The antibody covered a patch of β-strands and neighbouring loops on LptC, the periplasmic protein of the LPS export ABC transporter from Microbulbifer sp. GL-2. This surface mixed hydrophobic side chains with acidic and basic ones, and it offered backbone groups for hydrogen bonding. The binder, an Fv, met it mainly through the heavy-chain loop CDR-H3, with the light chain alongside. Every structure and binding outcome described here was predicted by computer, and none was measured.

Target sequence: MLFYQDDQQKWRTESRQGAAYNRGERIVLSGDVEIDELPSPGGIKLQTPSITILPDKEFAETDRVVTISSGPNQTKGKGMRVYLDKDRVEILSDVKSNYDPD

Starting antibody: VH: EVQLVESGGGLVQPGGSLRLSCVASGLTFDELVMSWVRQAPGKGLEWVSAINNDGGKTYYSDSVKGRFTISRDSSMNTLYLQMDSLRVEDTAVYFCARVIQVISRGIGPRPGYLDYWGQGTLVTVSS VL: QSVVTQPPSVSAAPGQKVTISCSGGSFGNKYSDVSWYQQLPGTAPKLLIYDDNRRASGIPDRFSGSKSGTSATLDITGLQTGDEADYYCGTFDSSLNAWVFGGGTKLTVL

Modelled complex:
């Protein structure tokens, strides 16, 4: 379990596997990845098979399928960027009818 | 890398019709949220239309609503703009662009910015 | 009615700094996103800045953006003749359910 904290935003990650590269400059999480914005009630919740995190840049991205929950809203997509220093998630597609099973 | 190429522009009389195409290419991921933006000669950028990736939701500026129809053919990875009842004021270079959507805490998807643009295709409506 | 306003032109000498302003009532919304686009003569627009102050990939750090209240700015330092272009700010206006661009600013490097 990885745990991020910055001045304004906190994120929690869970996955089956993780690998660190280049002395931790790049971390790949894989296997049922879940990333939660804290505090949990009302925070953004992200689910994806795999994601790459760049901790020094407070940034994460994946080109895989994603499920994103934010309050009453749920969005499914493919491709995502997460700005860990704020409550911003960018999606590359809006896929309400698009599935990419792994 | 994503590449956008427009075609189908040309000279047409007022009241005529024209269909623009935009072919998207890149990695295997080809279901993009897309927009048309136009620029009249010597003028600024004007947003025209947008479509989500499943083709179920379409959006139009008031200046083209009822006359233009945006559509997509996912199998051809192509975006279309059918322009009917053309007017002289529709004369412009038409660009297609990819729309990046943003989600924030408690808020669903909204347009953020236009990260990739095609080269544009010129439509001239003149009598 | 969201109007996004830019000055029609600005100029400065090579090596100097220029500031291009952009104002809009919707910019004060806490979830507003101001982006900036460069259009070189005869070419398509290119994204420079998004999320008010984030540089797009490949954009040098002499380009920077900021937003405060209803005002946004694009700063360009170390001006080069290749920076002569039209610059547009843009945002999605939720009250109009429409994308809105500023009128554009022509930058001349003298």
């Amino acid at each position: 379990m990885l745990f991020y904290q910055d001045d304004q935003q906190k994120w929690r990650t869970e996955s089956r596997q993780g690998a660190a590269y280049n002395r931790g400059e790049r971390i790949v999480l894989s296997g049922d990845v879940e990333i939660d914005e804290l505090p949990s009630p009302g925070g953004i919740k992200l689910q994806t098979p795999s994601i790459t995190i760049l901790p020094d840049k407070e940034f994460a991205e994946t080109d895989r399928v994603v499920t994103i929950s934010s309050g009453p809203n749920q969005t499914k997509g493919k491709g995502m960027r997460v700005y860990l220093d704020k409550d911003r998630v960018e999606i590359l597609s809006d896929v309400k009818s698009n599935y990419d099973p792994d | 890398e994503v590449q956008l190429v427009e075609s189908g522009g040309g000279l047409v009389q007022p009241g005529g019709s024209l269909r623009l195409s935009c072919v998207a290419s890149g990695l295997t991921f080809d279901e993009l949220v897309m927009s048309w933006v136009r620029q009249a000669p010597g003028k600024g950028l004007e947003w025209v239309s947008a479509i989500n990736n499943d083709g179920g939701k379409t959006y139009y500026s008031d200046s083209v609503k009822g006359r233009f129809t945006i559509s997509r053919d996912s199998s051809m990875n192509t975006l279309y703009l059918q322009m009917d009842s053309l007017r002289v004021e529709d004369t412009a270079v038409y660009f297609c662009a990819r729309v990046i959507q943003v989600i924030s805490r408690g808020i669903g998807p909204r347009p953020g910015y236009l990260d990739y643009w095609g080269q544009g295709t010129l439509v001239t409506v003149s009598s | 009615q969201s109007v996004v306003t830019q000055p029609p032109s600005v100029s400065a000498a090579p090596g100097q700094k220029v500031t291009i302003s952009c104002s809009g009532g919707s910019f004060g919304n806490k979830y507003s996103d101001v982006s900036w686009y460069q259009q070189l003569p005869g070419t398509a627009p290119k994204l420079l800045i998004y999320d008010d102050n984030r540089r797009a990939s490949g954009i040098p750090d002499r380009f920077s953006g900021s937003k405060s209240g209803t005002s946004a700015t694009l700063d360009i330092t170390g001006l080069q003749t290749g920076d002569e272009a039209d610059y547009y700010c843009g945002t999605f206006d939720s009250s109009l359910n429409a994308w809105v661009f500023g009128g554009g600013t022509k930058l001349t490097v003298l």

Residues are numbered sequentially along each chain, without an antibody numbering scheme. Each mutant was made from the incumbent, the best design up to that point, and compared with it.

## Mutant 1: heavy-chain R105S

With heavy-chain R105S, the antibody was predicted to bind worse. This CDR-H3 arginine had formed a salt bridge with target E37, hydrogen-bonded to the backbone of target P39 and P41, and lain along their loop. Serine managed only a hydrogen bond to the backbone of target G42 and contact with target D87, probably lacking both the reach and the charge for this site. The starting design remained the incumbent.

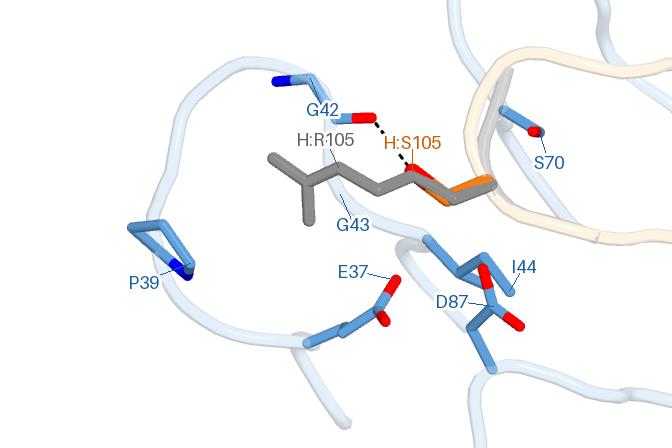
Heavy-chain R105S is shown with the old side chain in gray, the new one in orange and target residues, including E37, P39, G42 and D87, in blue. Dashes in these pictures mark polar contacts in a single prediction; only those that persist from model to model count as bonds in the text.

## Mutant 2: heavy-chain I103D and R105S

The mutant combining heavy-chain I103D and R105S was expected to bind far less tightly than the incumbent. The isoleucine had rested against target I68 and I91 while its backbone paired with target V89. No reliable pose emerged for the mutant. Since R105S alone had cost less, the aspartate probably added harm by bringing a charge to a hydrophobic patch.

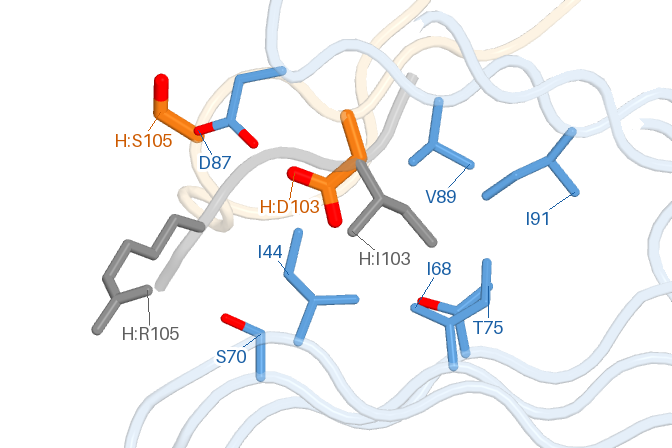
Heavy-chain I103D and R105S are shown with target residues including I68, D87, V89 and I91.

## Mutant 3: heavy-chain V33N and G108Q

Swapped into the incumbent, heavy-chain V33N and G108Q severely impaired predicted binding. The CDR-H1 valine had only grazed target D94, as had the CDR-H3 glycine target N73. The mutant could not be placed with confidence, so its contacts offered no explanation, and neither mutation could be singled out.

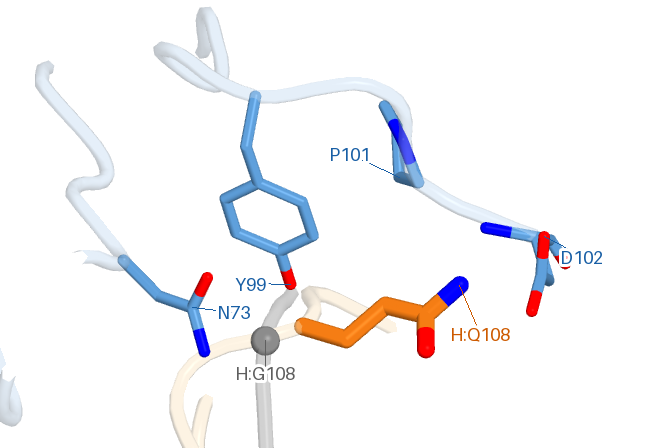
Heavy-chain G108Q is shown with target N73, Y99, P101 and D102.

## Mutant 4: heavy-chain I100P

Benchmarked against the incumbent, heavy-chain I100P ranked far lower for predicted binding. This CDR-H3 isoleucine had packed against target E90 and L92. Proline kept only the leucine contact, and the backbone of heavy-chain R105 lost its hydrogen bond to target D87. Because its ring restricts the backbone, proline may have strained the loop as well as covering less of the target.

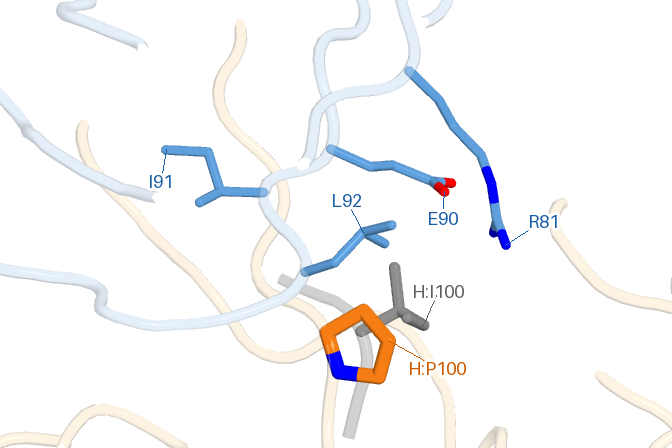
Heavy-chain I100P appears with target R81, E90, I91 and L92.

## Mutant 5: heavy-chain N53G

The modelled interaction of the heavy-chain N53G mutant gained strength over the incumbent's. The CDR-H2 asparagine had hydrogen-bonded to the backbone of target D94 and packed against target D94 and V95. Glycine hardly reached that aspartate, and heavy-chain S104 lost its bond to the backbone of target D87. These losses did not explain the gain, though glycine may have relieved crowding or backbone strain. N53G was carried forward.

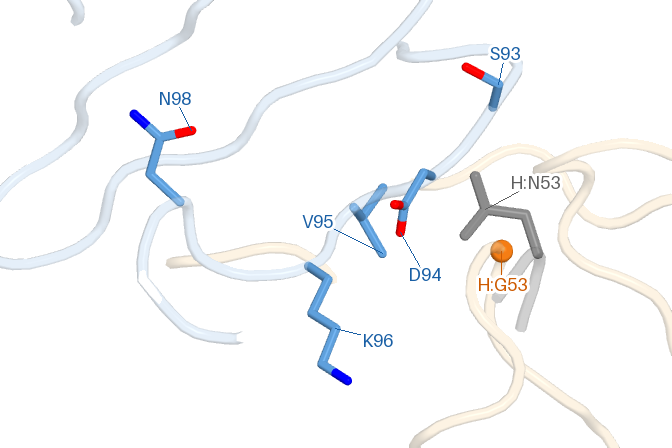
Heavy-chain N53G is shown with target residues including S93, D94 and V95.

## Mutant 6: heavy-chain G108D

When heavy-chain G108D was made, predicted binding worsened. Where glycine had brushed target N73, aspartate packed against target Y99. Heavy-chain S104 and light-chain Y31 gained hydrogen bonds to target D87, but heavy-chain R105 stopped packing there, and heavy-chain I107 lost its backbone bond to target S70. The loop may have needed glycine's flexibility, which would also fit the earlier mutant containing G108Q.

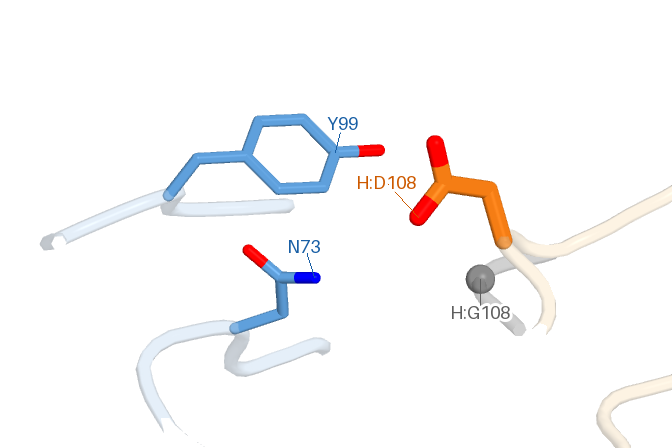
Heavy-chain G108D appears with target N73 and Y99.

## Mutant 7: light-chain D51E

The light-chain D51E mutant was expected to bind less tightly than the incumbent. This CDR-L2 aspartate had formed salt bridges with target K86 and R88. Glutamate lost both, instead packing against target Y83, making a backbone hydrogen bond to target K86 and approaching the acidic target E90. One extra methylene apparently moved the same charge into less welcoming surroundings.

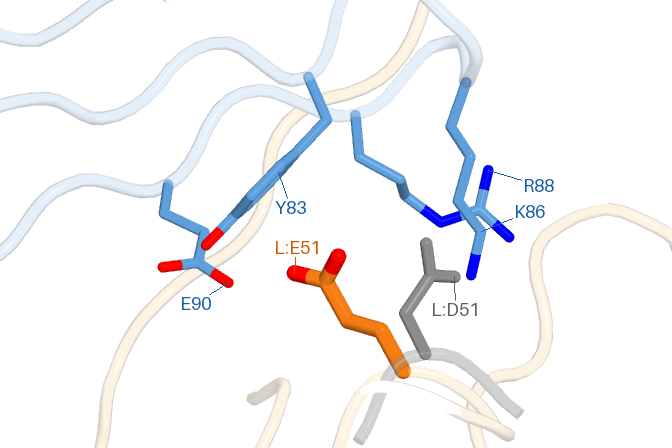
Light-chain D51E is shown with target Y83, K86, R88 and E90.

## Mutant 8: heavy-chain I107V

Introduced into the incumbent, heavy-chain I107V left predicted binding about the same. Both residues hydrogen-bonded to target S70 through their backbone, so trimming one carbon from this branched CDR-H3 side chain seemed to matter little. The incumbent kept its isoleucine.

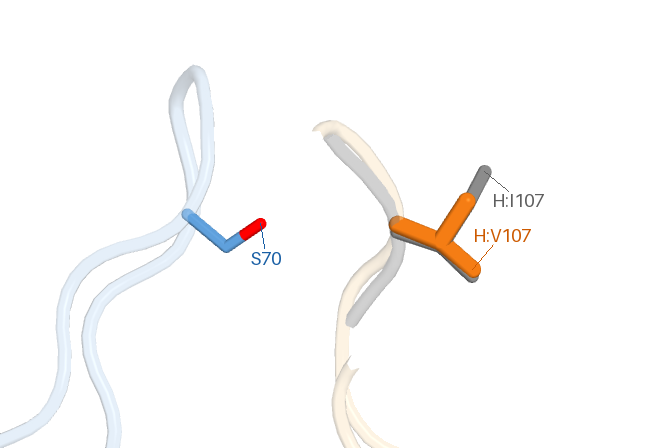
Heavy-chain I107V appears with target S70.

## Mutant 9: heavy-chain Q101P and V102T

Set against the incumbent, the mutant with heavy-chain Q101P and V102T ranked much lower for computed binding. The glutamine had paired backbone to backbone with target I91, and the valine had leaned on target R88. The antibody now sat differently, with proline against target V95 and threonine finding no lasting partner. Proline lacks an amide hydrogen and plausibly disrupted the strand pairing, although neither mutation was tested alone.

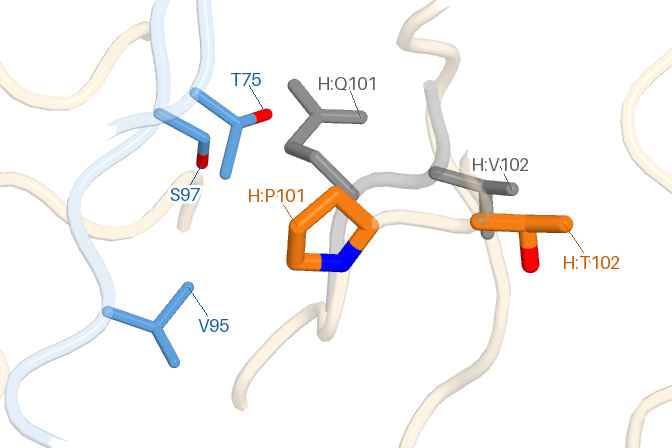
Heavy-chain Q101P and V102T are shown with target T75, V95 and S97, with the old binder laid onto the new pose.

## Mutant 10: heavy-chain I100M

The predicted interaction of the heavy-chain I100M mutant was much weaker than the incumbent's. No dependable pose showed what became of the isoleucine's packing against target E90 and L92. Methionine is also hydrophobic, but longer, unbranched and more flexible. Together with the proline result, this suggested that the position depended on isoleucine's particular shape.

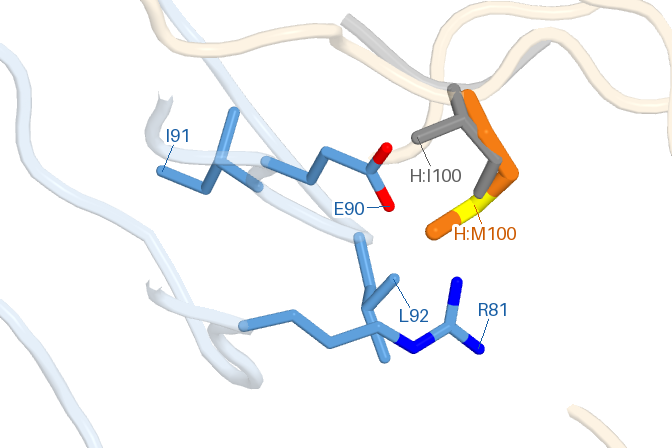
Heavy-chain I100M, laid onto the earlier design's pose, is shown with target R81, E90, I91 and L92.

## Mutant 11: light-chain D51H

With light-chain D51H in place, the antibody was predicted to bind about equally well. Histidine gave up the salt bridges to target K86 and R88, but packed against target Y83, K86 and E90 and hydrogen-bonded to the last. The backbones of light-chain K30 and S32 picked up bonds to target R88, and light-chain N53 bonded to target K86. These contacts apparently compensated, but the mutation was not kept.

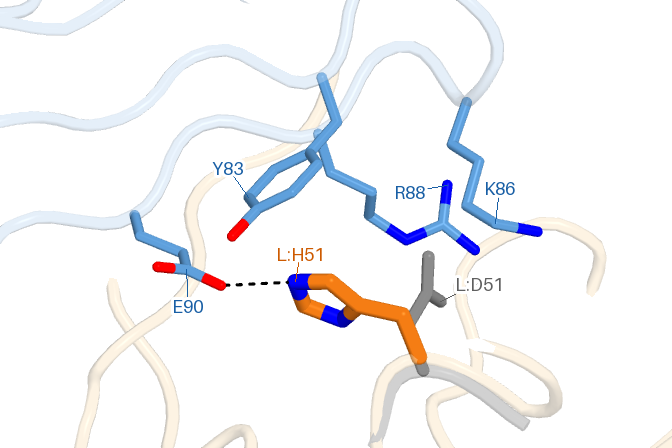
Light-chain D51H appears with target Y83, K86, R88 and E90.

## Mutant 12: heavy-chain I103Q and light-chain R54E

The mutant carrying heavy-chain I103Q and light-chain R54E was expected to bind far more weakly than the incumbent. Glutamine preserved the contact with target I68 and the backbone pairing with target V89, but replaced packing against target T75 with a hydrogen bond. Heavy-chain S104 and I107 both lost their backbone bonds to target S70.

In CDR-L2, the charge reversal exchanged a salt bridge with target D85 for one with target K86 and gave up packing against target Y83. Either mutation could have caused the loss.

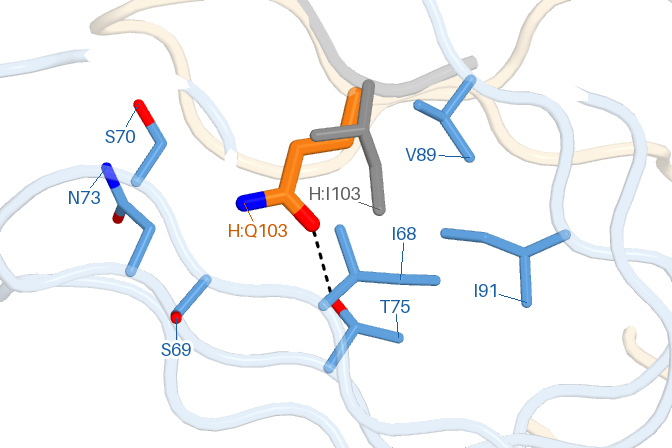
Heavy-chain I103Q is shown with target residues including I68, S70, T75 and V89.

## Mutant 13: heavy-chain R105V

Placed in the incumbent, heavy-chain R105V greatly impaired modelled binding. Valine packed against target G43 and I44, but could not reproduce the salt bridge to target E37 or the bonds to the backbone of target P39 and P41. Heavy-chain I103 gained contact with target I91, while heavy-chain I107 lost its bond to target S70. As with serine, arginine's long, charged side chain seemed hard to replace.

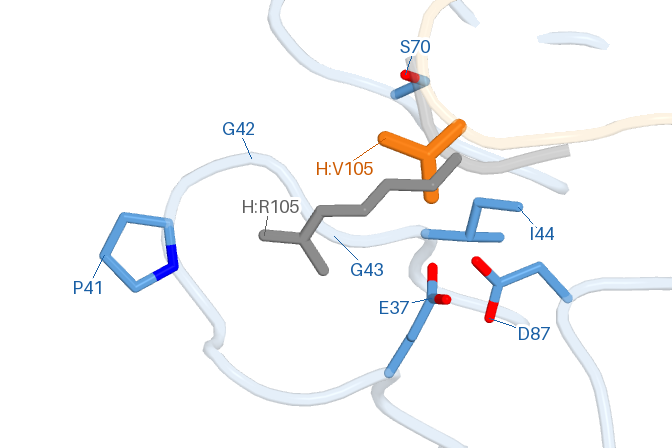
Heavy-chain R105V appears with target residues including E37, P41, G43 and I44.

## Mutant 14: heavy-chain L32W and S104N

Compared with the incumbent, the mutant with heavy-chain L32W and S104N ranked higher for predicted binding. In CDR-H1, tryptophan only skimmed target L92 and S93, as leucine had. In CDR-H3, asparagine kept the backbone bond to target S70 and added a hydrogen bond to the backbone of target D87, perhaps through its longer reach. Light-chain Y31 also bonded to and packed against that aspartate.

The new contacts pointed toward S104N, but its contribution was never separated from that of L32W. Both mutations were carried forward.

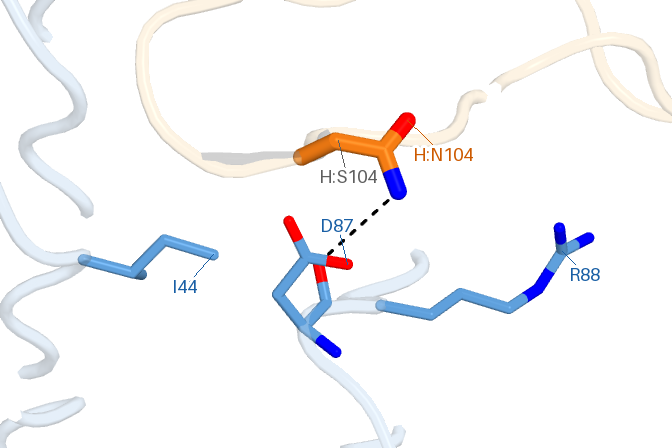
Heavy-chain S104N is shown with target I44, D87 and R88.

## Mutant 15: heavy-chain G106H

The computed interaction of the heavy-chain G106H mutant lost much strength against the incumbent's. Glycine's backbone had bonded to target S70, whereas histidine made only glancing contact with target D87. Heavy-chain N104 and I107 also let go of target S70, and the asparagine lost its bond to target D87. New bonds from heavy-chain R105 to target G42 and S70 did not compensate. Adding a side chain probably reshaped this turn.

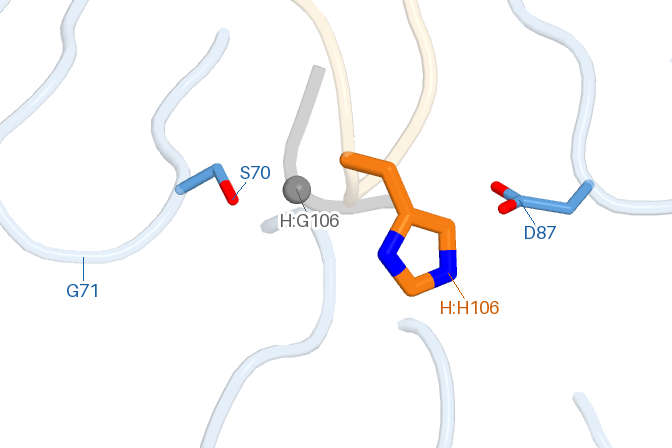
Heavy-chain G106H appears with target S70, G71 and D87.

## Mutant 16: light-chain D51W

Once light-chain D51W was made, the antibody was predicted to bind far worse. Tryptophan packed against target R88 and E90 and hydrogen-bonded to the latter, but both salt bridges disappeared, as did the contacts of heavy-chain R105 with target D87. Histidine had been tolerated without those bridges, so the likelier problem was the larger ring, which came without the compensating bonds from neighbouring light-chain residues.

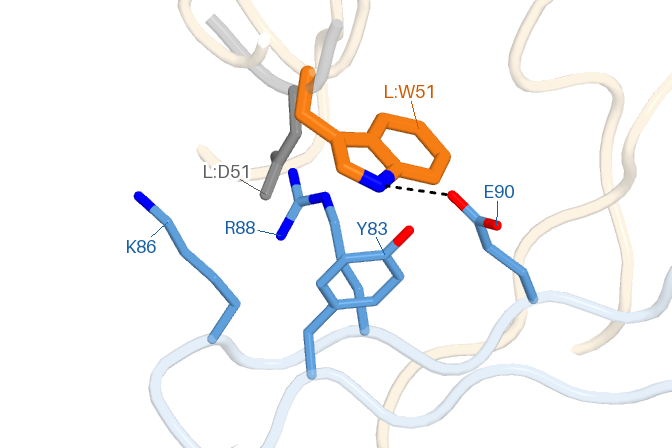
Light-chain D51W is shown with target Y83, K86, R88 and E90.

## The final design and its lessons

The best design carried heavy-chain L32W, N53G and S104N. It was predicted to bind far better than the starting antibody, and its interface was modelled with confidence.

Final antibody: VH: EVQLVESGGGLVQPGGSLRLSCVASGLTFDEWVMSWVRQAPGKGLEWVSAINGDGGKTYYSDSVKGRFTISRDSSMNTLYLQMDSLRVEDTAVYFCARVIQVINRGIGPRPGYLDYWGQGTLVTVSS VL: QSVVTQPPSVSAAPGQKVTISCSGGSFGNKYSDVSWYQQLPGTAPKLLIYDDNRRASGIPDRFSGSKSGTSATLDITGLQTGDEADYYCGTFDSSLNAWVFGGGTKLTVL

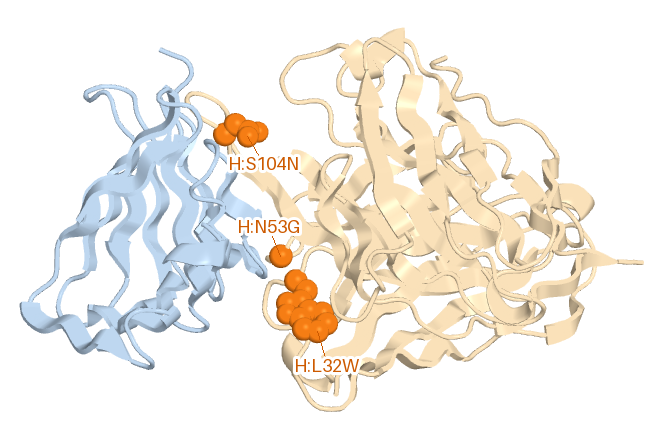
The whole final complex is shown with the target in pale blue, the binder in pale orange and the side chains that differ from the start as orange spheres.

The predictions favored a CDR-H3 that paired with the target's backbone, through heavy-chain Q101 and I103, and turned closely around target S70. They favored isoleucine at heavy-chain 100 against target E90 and L92, arginine at heavy-chain 105 reaching target E37 and the adjoining loop, and glycine at heavy-chain 106 and 108. Evidence from double mutants alone suggested a hydrophobic residue at heavy-chain 103 against target I68, and asparagine at heavy-chain 104 together with tryptophan at heavy-chain 32. Heavy-chain 107 accepted isoleucine or valine, while heavy-chain 53 did better as glycine. Facing target K86, R88 and E90, light-chain 51 was served about equally by aspartate or histidine.

The changes to avoid, by these predictions, were proline in or beside the pairing segment, methionine at heavy-chain 100, a short neutral residue at heavy-chain 105, side chains on the two loop glycines, glutamate or tryptophan at light-chain 51 and, less certainly, a polar residue at heavy-chain 103.